# Reading a nanobody interface with a response regulator

Our starting design is a 122-residue nanobody set against a response regulator from Lichenicola cladoniae, possibly just one domain of it. All structures and binding effects here are computed, not measured, and may be mistaken.

Target: MTKFGPRVLVADDEGLVLMVMAMALEDAGYEVLTACDGAEALALIEHPDQIRLVVTDINMPAFNGFDVAKRARERHPGLPIVFVTALPDQVYARVNGEPFHCLPKPFALQRLVTTVDEMLAEL

Starting design: QVQLVESGGGSVQAGGSLRLSCAASGSVSSINVMGWYRQAPGKQRELVAAIDTDGNTMYADFVKGRFTISRDNAKNTVYLQMNSLKPEDTAVYYCKAYQFRSRRFRDNYSYWGQGTQVTVSS

Here is the predicted structure of the unmutated complex.
């Protein structure tokens, strides 16, 4: 059991973007884990009941954000996913049939926080 | 502990330029990211630009090439060159520094400056 806010995973191979997103979510009260590629993201997802939402970039080495989302949901069905991308049209062409949100880069960090708040409030 | 001091704010007419500076002091050796945020009256604070120690930069969409962030690592100082200023850029501009020490957030810290007013008149 943790005494902190819900745990959120943020995955992005651009270190600056990763840190800025992590800072915004921590300022909002979330417990944040960071991953700099898809393999790290999947390793963090393996532990049950630790992560309540994933924020992932799409273009990452080894496993891209679509790979991360697919495997995250295989492990934890219904896990909320937020994609962040400079090319949002690619997300809508690739991800069908399951709920997600997509934030085009660049985005306001408050928009990220609001999106995460809303998705976690919907269960 | 880290202390951030902003300078360079002021009033300018639309189309003008200002250069903001933010000097970090104290336990600065692990500052990974510095950046600028702004808050206009009645609005939430929003990212303007950020820069890491390697010189990688990130800009909000509204910047559209008008602002440039730069960093002098030796002085632990970050700058924001603001060109082609618009009345919509009127806000208090805040410096932020982030110390990333661990993938688990609880070992990481962020710090804010006091803010500097930028006013752009039409």
């Amino acid at each position: 059991m943790t005494k902190f806010g819900p745990r959120v995973l943020v995955a992005d191979d651009e270190g600056l973007v990763l840190m800025v997103m992590a800072m915004a979510l921590e300022d909002a009260g979330y417990e944040v884990l960071t991953a700099c590629d898809g393999a790290e993201a999947l390793a963090l997802i393996e532990h049950p009941d630790q992560i309540r939402l994933v924020v992932t970039d799409i273009n990452m080495p080894a496993f891209n954000g679509f790979d991360v989302a697919k495997r995250a949901r295989e492990r934890h069905p219904g896990l909320p996913i937020v994609f962040v991308t400079a090319l949002p049209d690619q997300v809508y062409a690739r991800v069908n049939g399951e709920p997600f949100h997509c934030l085009p880069k660049p985005f306001a960090l408050q928009r990220l926080v609001t999106t995460v708040d809303e998705m976690l409030a919907e269960l | 502990q880290v202390q951030l001091v902003e300078s360079g704010g002021g009033s300018v007419q639309a189309g003008g330029s200002l250069r903001l500076s933010c000097a970090a002091s104290g336990s600065v050796s692990s500052i990974n990211v510095m950046g600028w945020y702004r808050q206009a009256p009645g609005k939430q604070r929003e990212l303007v630009a950020a820069i890491d120690t390697d010189g990688n930069t990130m800009y909000a969409d509204f910047v559209k090439g008008r602002f440039t962030i730069s960093r002098d690592n030796a002085k632990n100082t970050v700058y924001l060159q603001m060109n082609s200023l618009k009345p919509e850029d009127t806000a208090v501009y805040y410096c932020k520094a982030y110390q990333f020490r661990s993938r688990r957030f609880r070992d990481n810290y962020s710090y804010w400056g006091q803010g500097t007013q930028v006013t752009v008149s039409s």

Numbering runs sequentially along each chain, without an antibody scheme. The binder's Val33 (CDR1), Met58 (CDR2), and Tyr98 and Phe100 (CDR3) cover a greasy patch formed by the target's Leu16, Val17, Met19 and Met23. In CDR3, Lys96 and Arg103 form salt bridges with the target's Asp27 and Glu40. Each candidate is made from, and compared with, the best design so far.

## Asn32His + Val33Ile + Asn56Asp

The binder's Val33 rests on the target's Leu16 and Met19, while Asn32 grazes Met19 and Asn56 grazes Leu16. Do these edits strengthen its hold?

Result: No, predicted binding gets weaker. No reliable placement emerges, so we cannot single out a cause.

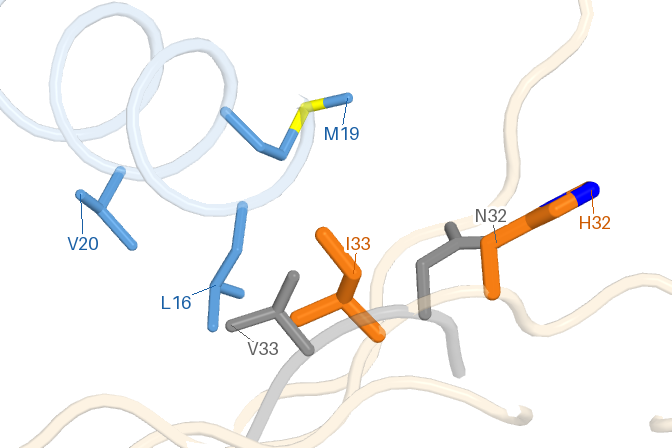
Val33Ile and Asn32His near Leu16, Met19 and Val20, with old side chains gray, new ones orange and target residues blue. Here and below, any dashes link polar atoms that lie close in one sampled model; the description keeps to bonds found in a majority of the models.

## Ser102Thr

Ser102, in CDR3, has no steady contact with the target. What's the verdict on adding a methyl group?

Result: Unfavourable, with weaker predicted binding. The pose is uncertain, and contacts don't explain the loss.

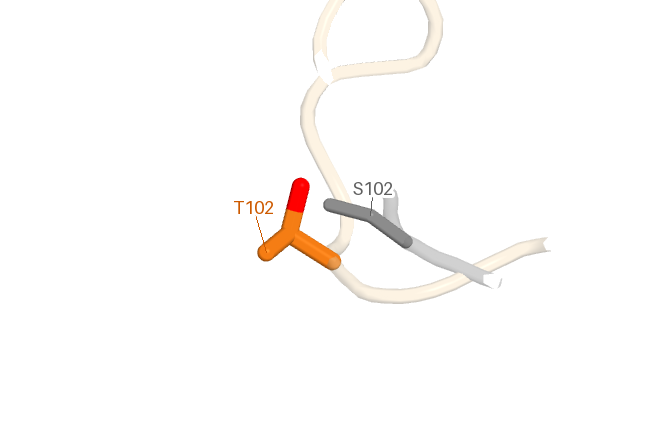
Ser102Thr, with no target residue close enough to draw.

## Phe100Glu + Arg103Leu + Arg104Gly

Phe100 lies on the target's Met19 and Arg103 pairs with Glu40. Arg104 touches Leu33, near the like-charged Arg7. Is this candidate a worse binder?

Result: Yes, it is predicted to bind worse, without a settled pose. Putting a charge beside greasy Met19 may contribute.

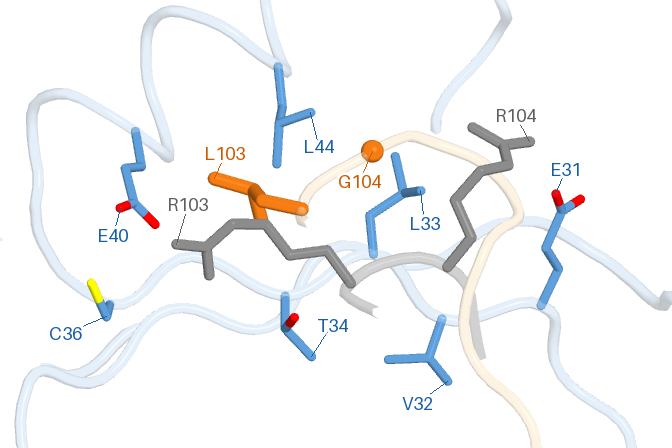
Arg103Leu and Arg104Gly near the target's Leu33, Thr34 and Glu40.

## Asn32Gln + Asn56Asp + Ser110Pro

These binder positions only brush the target's Met19, Leu16 and Asp27, respectively. Is binding worse or better?

Result: Worse, by prediction, and the placement is unclear. Proline could constrain CDR3, but no edit is isolated.

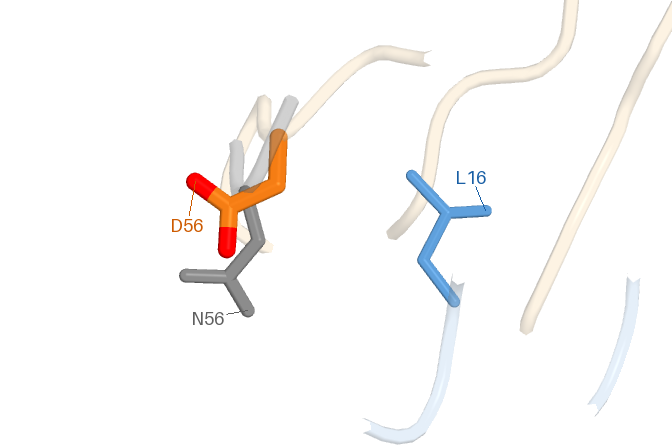
Asn56Asp beside the target's Leu16.

## Tyr59Ala + Arg103Asp + Phe105Lys

Tyr59 in CDR2 makes no lasting contact, Arg103 bridges to the target's Glu40, and Phe105 leans on Glu26. Does the candidate bind more or less avidly?

Result: Less avidly, the prediction suggests, with no dependable pose. Asp103 might repel Glu40.

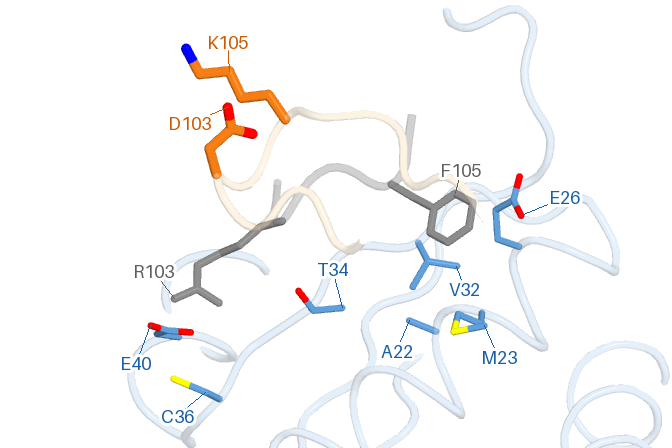
Phe105Lys and Arg103Asp laid onto the earlier pose, near the target's Glu26, Val32 and Glu40.

## Ile51Thr + Tyr98Phe + Arg104Ser

Ile51 skims the target's Leu16, Tyr98 covers Met19 and Met23, and Arg104 touches Leu33. Do these edits tighten the hold?

Result: No, computed binding weakens. Without a trustworthy pose, we cannot blame the missing Tyr98 hydroxyl alone.

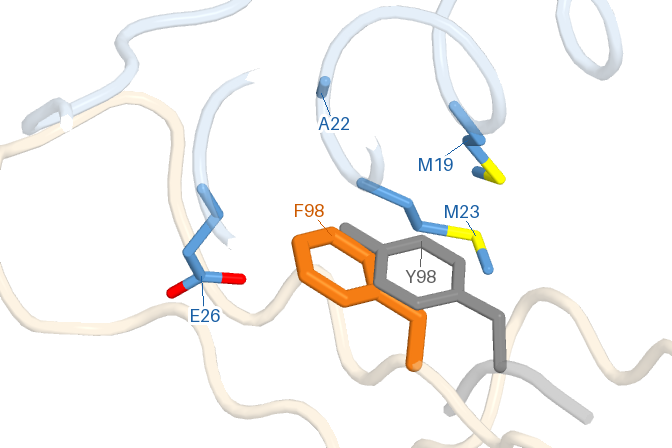
Tyr98Phe near the target's Met19, Met23 and Glu26.

## Arg104Asp

Arg104 contacts the target's Leu33 but sits near positive Arg7. What's the verdict on reversing its charge?

Result: Neutral, with predicted binding about unchanged. Asp104 now lies near the target's negative Asp49, perhaps trading one repulsion for another. We keep the starting design.

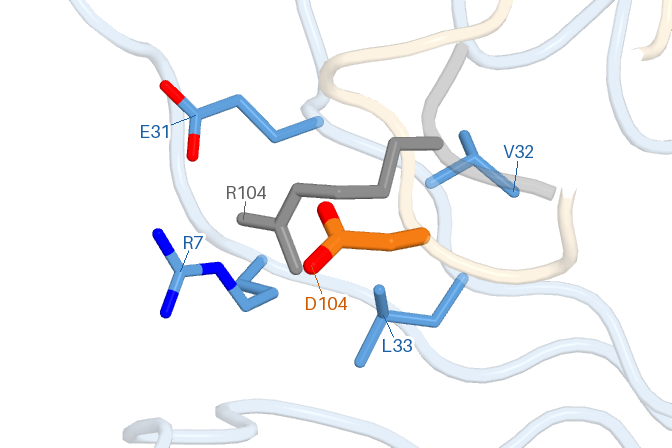
Arg104Asp near the target's Arg7, Glu31 and Leu33.

## Met58Phe

Met58 in CDR2 sits against the target's Leu16 and Val17. Does phenylalanine make a worse binder?

Result: No, it is predicted to bind better, and we carry it forward. Phe58 meets the target's Leu16, Val20 and Leu109; a broad, rigid ring probably suits this hydrophobic surface. The binder's Tyr37 also reaches Met23, while Gln44 and Asp61 lose packing contacts.

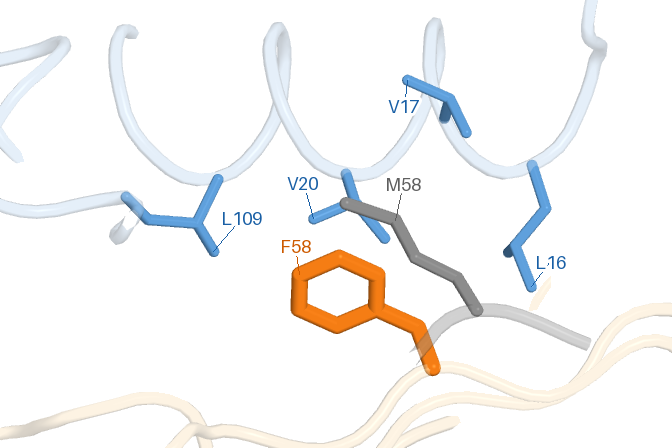
Met58Phe among the target's Leu16, Val17, Val20 and Leu109.

## Tyr98Val + Arg103Trp + Arg104Gln

Tyr98 now rests on the target's Met23, and Arg104 grazes Leu33. Arg103 touches Cys36 and Glu40 and hydrogen-bonds to Thr34, backbone to backbone. Is binding worse or better?

Result: Far worse in the prediction, with no clear placement. Shrinking Tyr98 may uncover the methionine patch.

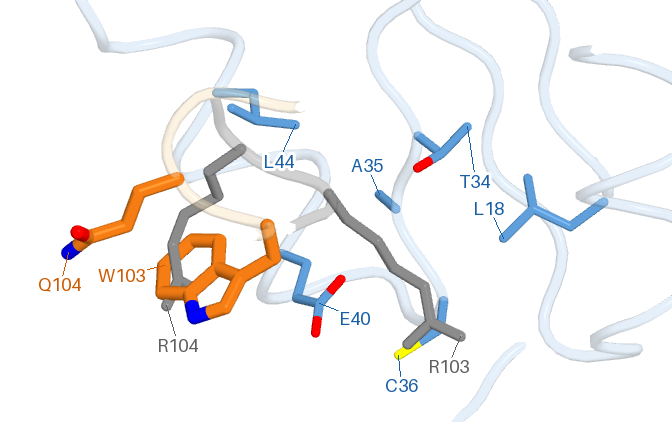
Arg103Trp and Arg104Gln near the target's Thr34, Glu40 and Leu44.

## Asn32Tyr + Val33Met + Phe100Tyr

All three binder positions meet the target's Met19, Asn32 only lightly, and Val33 also contacts Leu16. Will the candidate bind more or less avidly?

Result: Much less avidly, by computation, and its position is unresolved. Larger side chains may crowd Met19.

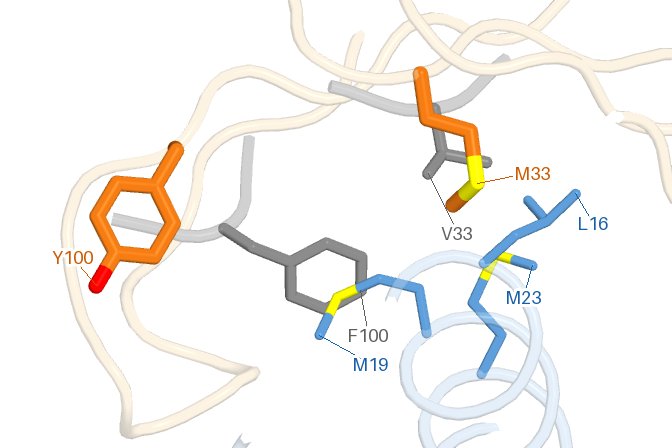
Val33Met and Phe100Tyr around the target's Leu16, Met19 and Met23.

## Ala50Phe + Asn56Tyr + Tyr98His

Ala50 in CDR2 brushes the target's Leu16 and Val20, Asn56 brushes Leu16, and Tyr98 lies on Met23. Do these edits strengthen binding?

Result: No, predicted binding gets much weaker, with no convincing pose. The added rings may not fit.

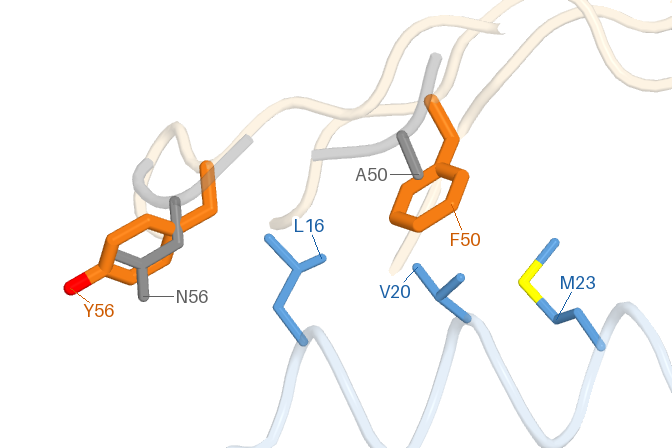
Ala50Phe and Asn56Tyr near the target's Leu16, Val20 and Met23.

## Ala50Thr

Here only Ala50 changes, at its light contact with the target's Leu16 and Val20. What's the verdict?

Result: Strongly unfavourable, with far weaker predicted binding and an uncertain pose. Both replacements tried here are larger than alanine, suggesting little spare room.

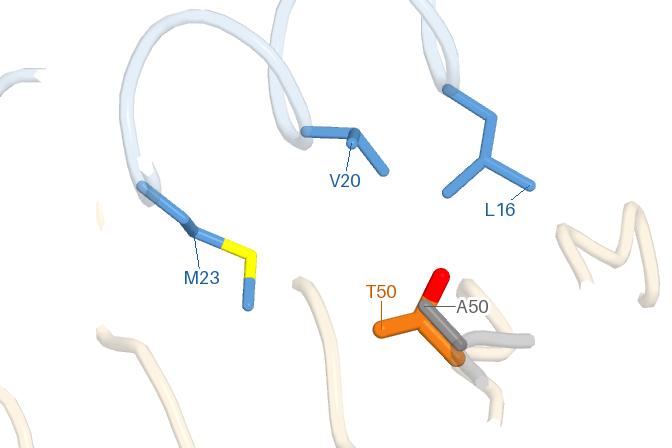
Ala50Thr facing the target's Leu16, Val20 and Met23.

## Asn32Met

Asn32 in CDR1 just reaches the target's Met19. Does methionine make a worse binder?

Result: Yes, it is expected to bind worse. Met32 finds no steady contact, so its greasy side chain apparently buys no packing.

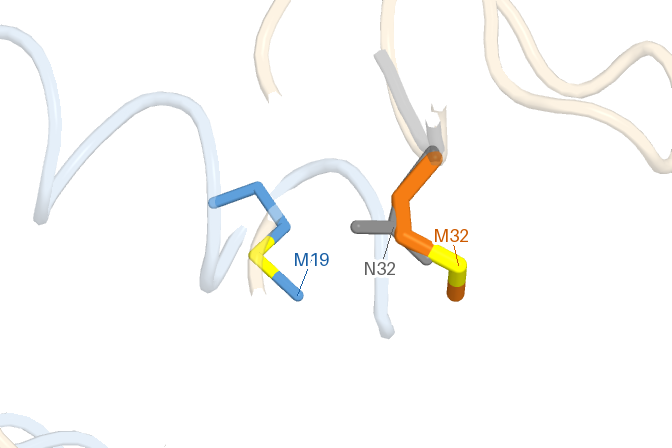
Asn32Met near the target's Met19.

## Phe100Met + Arg103Ser + Arg104Tyr

Phe100 covers the target's Met19, Arg103 lies along Thr34, Cys36 and Glu40, and Arg104 skims Leu33. Is binding worse or better?

Result: Better, as modelled, making this the best design so far. Met100 spans the target's Met19 and Thr34. Ser103 keeps the backbone bond to Thr34, adds another hydrogen bond there and touches Leu44. Tyr104 settles against Leu33, Leu44 and His47, where an uncharged ring plausibly fits well. Tyr98 also gains a hydrogen bond to Glu26. The three edits share the credit.

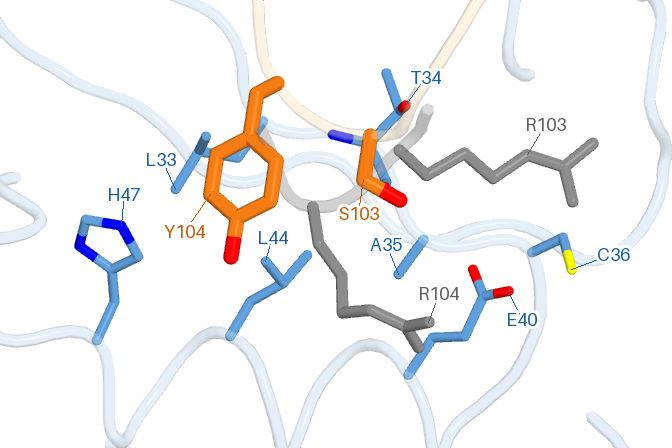
Arg103Ser and Arg104Tyr near the target's Leu33, Thr34, Leu44 and His47.

## Val33Ala

Val33 now contacts the target's Leu16, Met19 and Met23. With alanine, does the binder hold more or less avidly?

Result: Less avidly, the prediction indicates. Ala33 retains only Met19, and the Lys96 salt bridge to the target's Asp27 and the Tyr98 bond to Glu26 disappear. In this setting, valine may help seat its neighbours.

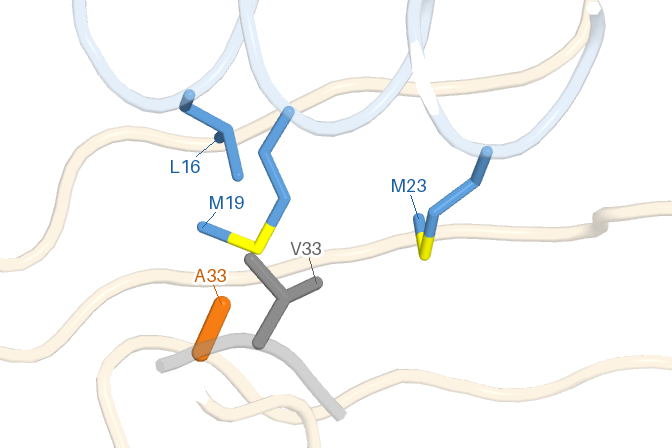
Val33Ala facing the target's Leu16, Met19 and Met23.

## Ile51Leu + Tyr104Ser + Phe105Leu

Ile51 has no steady contact. Tyr104 lies against the target's Leu33, Leu44 and His47, while Phe105 touches Arg7 and Glu31 and shares a backbone hydrogen bond with Val32. Do these edits strengthen the hold?

Result: No, predicted binding is far weaker, with no reliable placement. Losing both rings may unmoor CDR3.

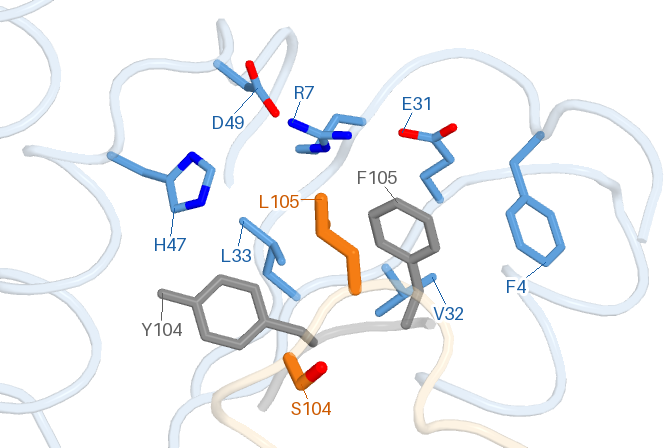
Phe105Leu and Tyr104Ser laid onto the earlier pose, near the target's Arg7, Leu33 and His47.

## Asn32Asp + Ser103Arg + Phe105Val

Asn32 rests on the target's Met19, Ser103 bonds to Thr34, and Phe105 bonds to Val32 beside Arg7 and Glu31. What's the verdict?

Result: Neutral; computed binding barely moves, so we leave these edits behind. Arg103 forms a salt bridge with the target's Glu40, and Val105 keeps the backbone bond. Tyr98 loses Glu26, however, so gains and losses may cancel.

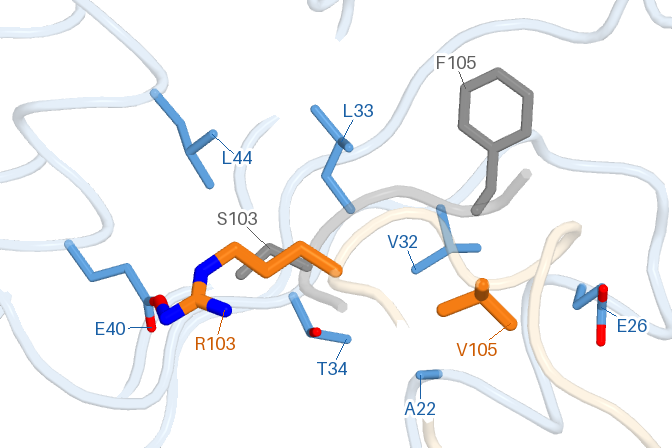
Ser103Arg and Phe105Val near the target's Glu26, Val32, Thr34 and Glu40.

## Asn32Asp + Val33Ala + Tyr109Thr

Asn32 touches the target's Met19, Val33 spans Leu16, Met19 and Met23, and Tyr109 in CDR3 makes no lasting contact. Is this a worse binder?

Result: No, it is predicted to bind better, and we keep it. Asp32 and Ala33 both touch Met19, while Thr109 has no steady partner. Met100 gains the target's Leu18 and Asn108 bonds to Glu26, though the backbone-to-backbone bonds from positions 103 and 105 are lost. Val33Ala alone was unfavourable, so the benefit seems to depend on its companions, perhaps through a shift in CDR3.

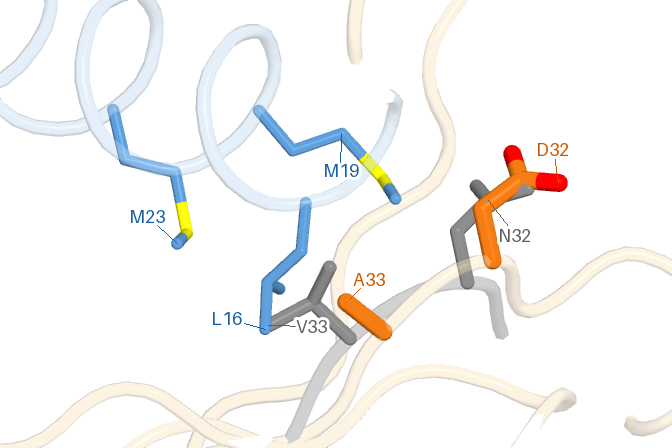
Val33Ala and Asn32Asp near the target's Leu16, Met19 and Met23.

## What this target wants from a binder

The best design overall carries Asn32Asp + Val33Ala + Met58Phe + Phe100Met + Arg103Ser + Arg104Tyr + Tyr109Thr. It is predicted to bind far better than the start, with moderate confidence in its interface.

Final design: QVQLVESGGGSVQAGGSLRLSCAASGSVSSIDAMGWYRQAPGKQRELVAAIDTDGNTFYADFVKGRFTISRDNAKNTVYLQMNSLKPEDTAVYYCKAYQMRSSYFRDNTSYWGQGTQVTVSS

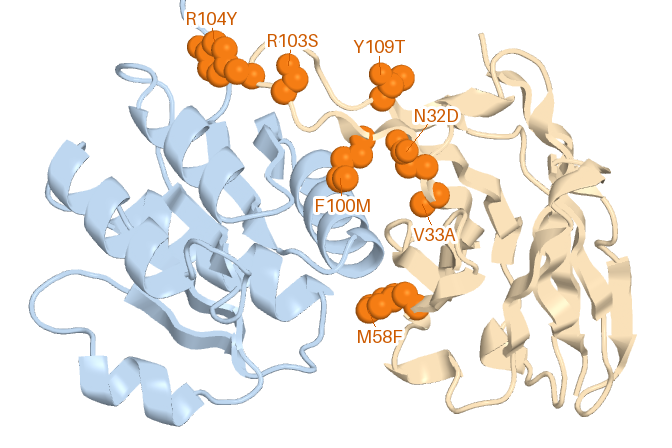
The final complex, with the target pale blue, the binder pale orange and side chains changed from the start as orange spheres.

The predictions favor hydrophobic cover for the target's helical face: Phe58 against Leu16, Val20 and Leu109, and Tyr98 and Met100 over Met19 and its neighbours. Phe58 is the only gain traced to a single edit. They also favor an aromatic at binder position 104 against Leu33, Leu44 and His47, though it arrived with other changes.

Polar partners complete the modelled interface, with the binder's Lys96 and Tyr37 meeting Asp27, and Tyr98 and Asn108 meeting Glu26. A salt bridge to Glu40 appears dispensable.

The predictions favor keeping Ala50 small, retaining Ser102 and Tyr98, and avoiding extra bulk at positions 32 and 33, although the evidence at 33 and 98 comes from combined edits. Shrinking Val33 is favored only alongside Asn32Asp + Tyr109Thr.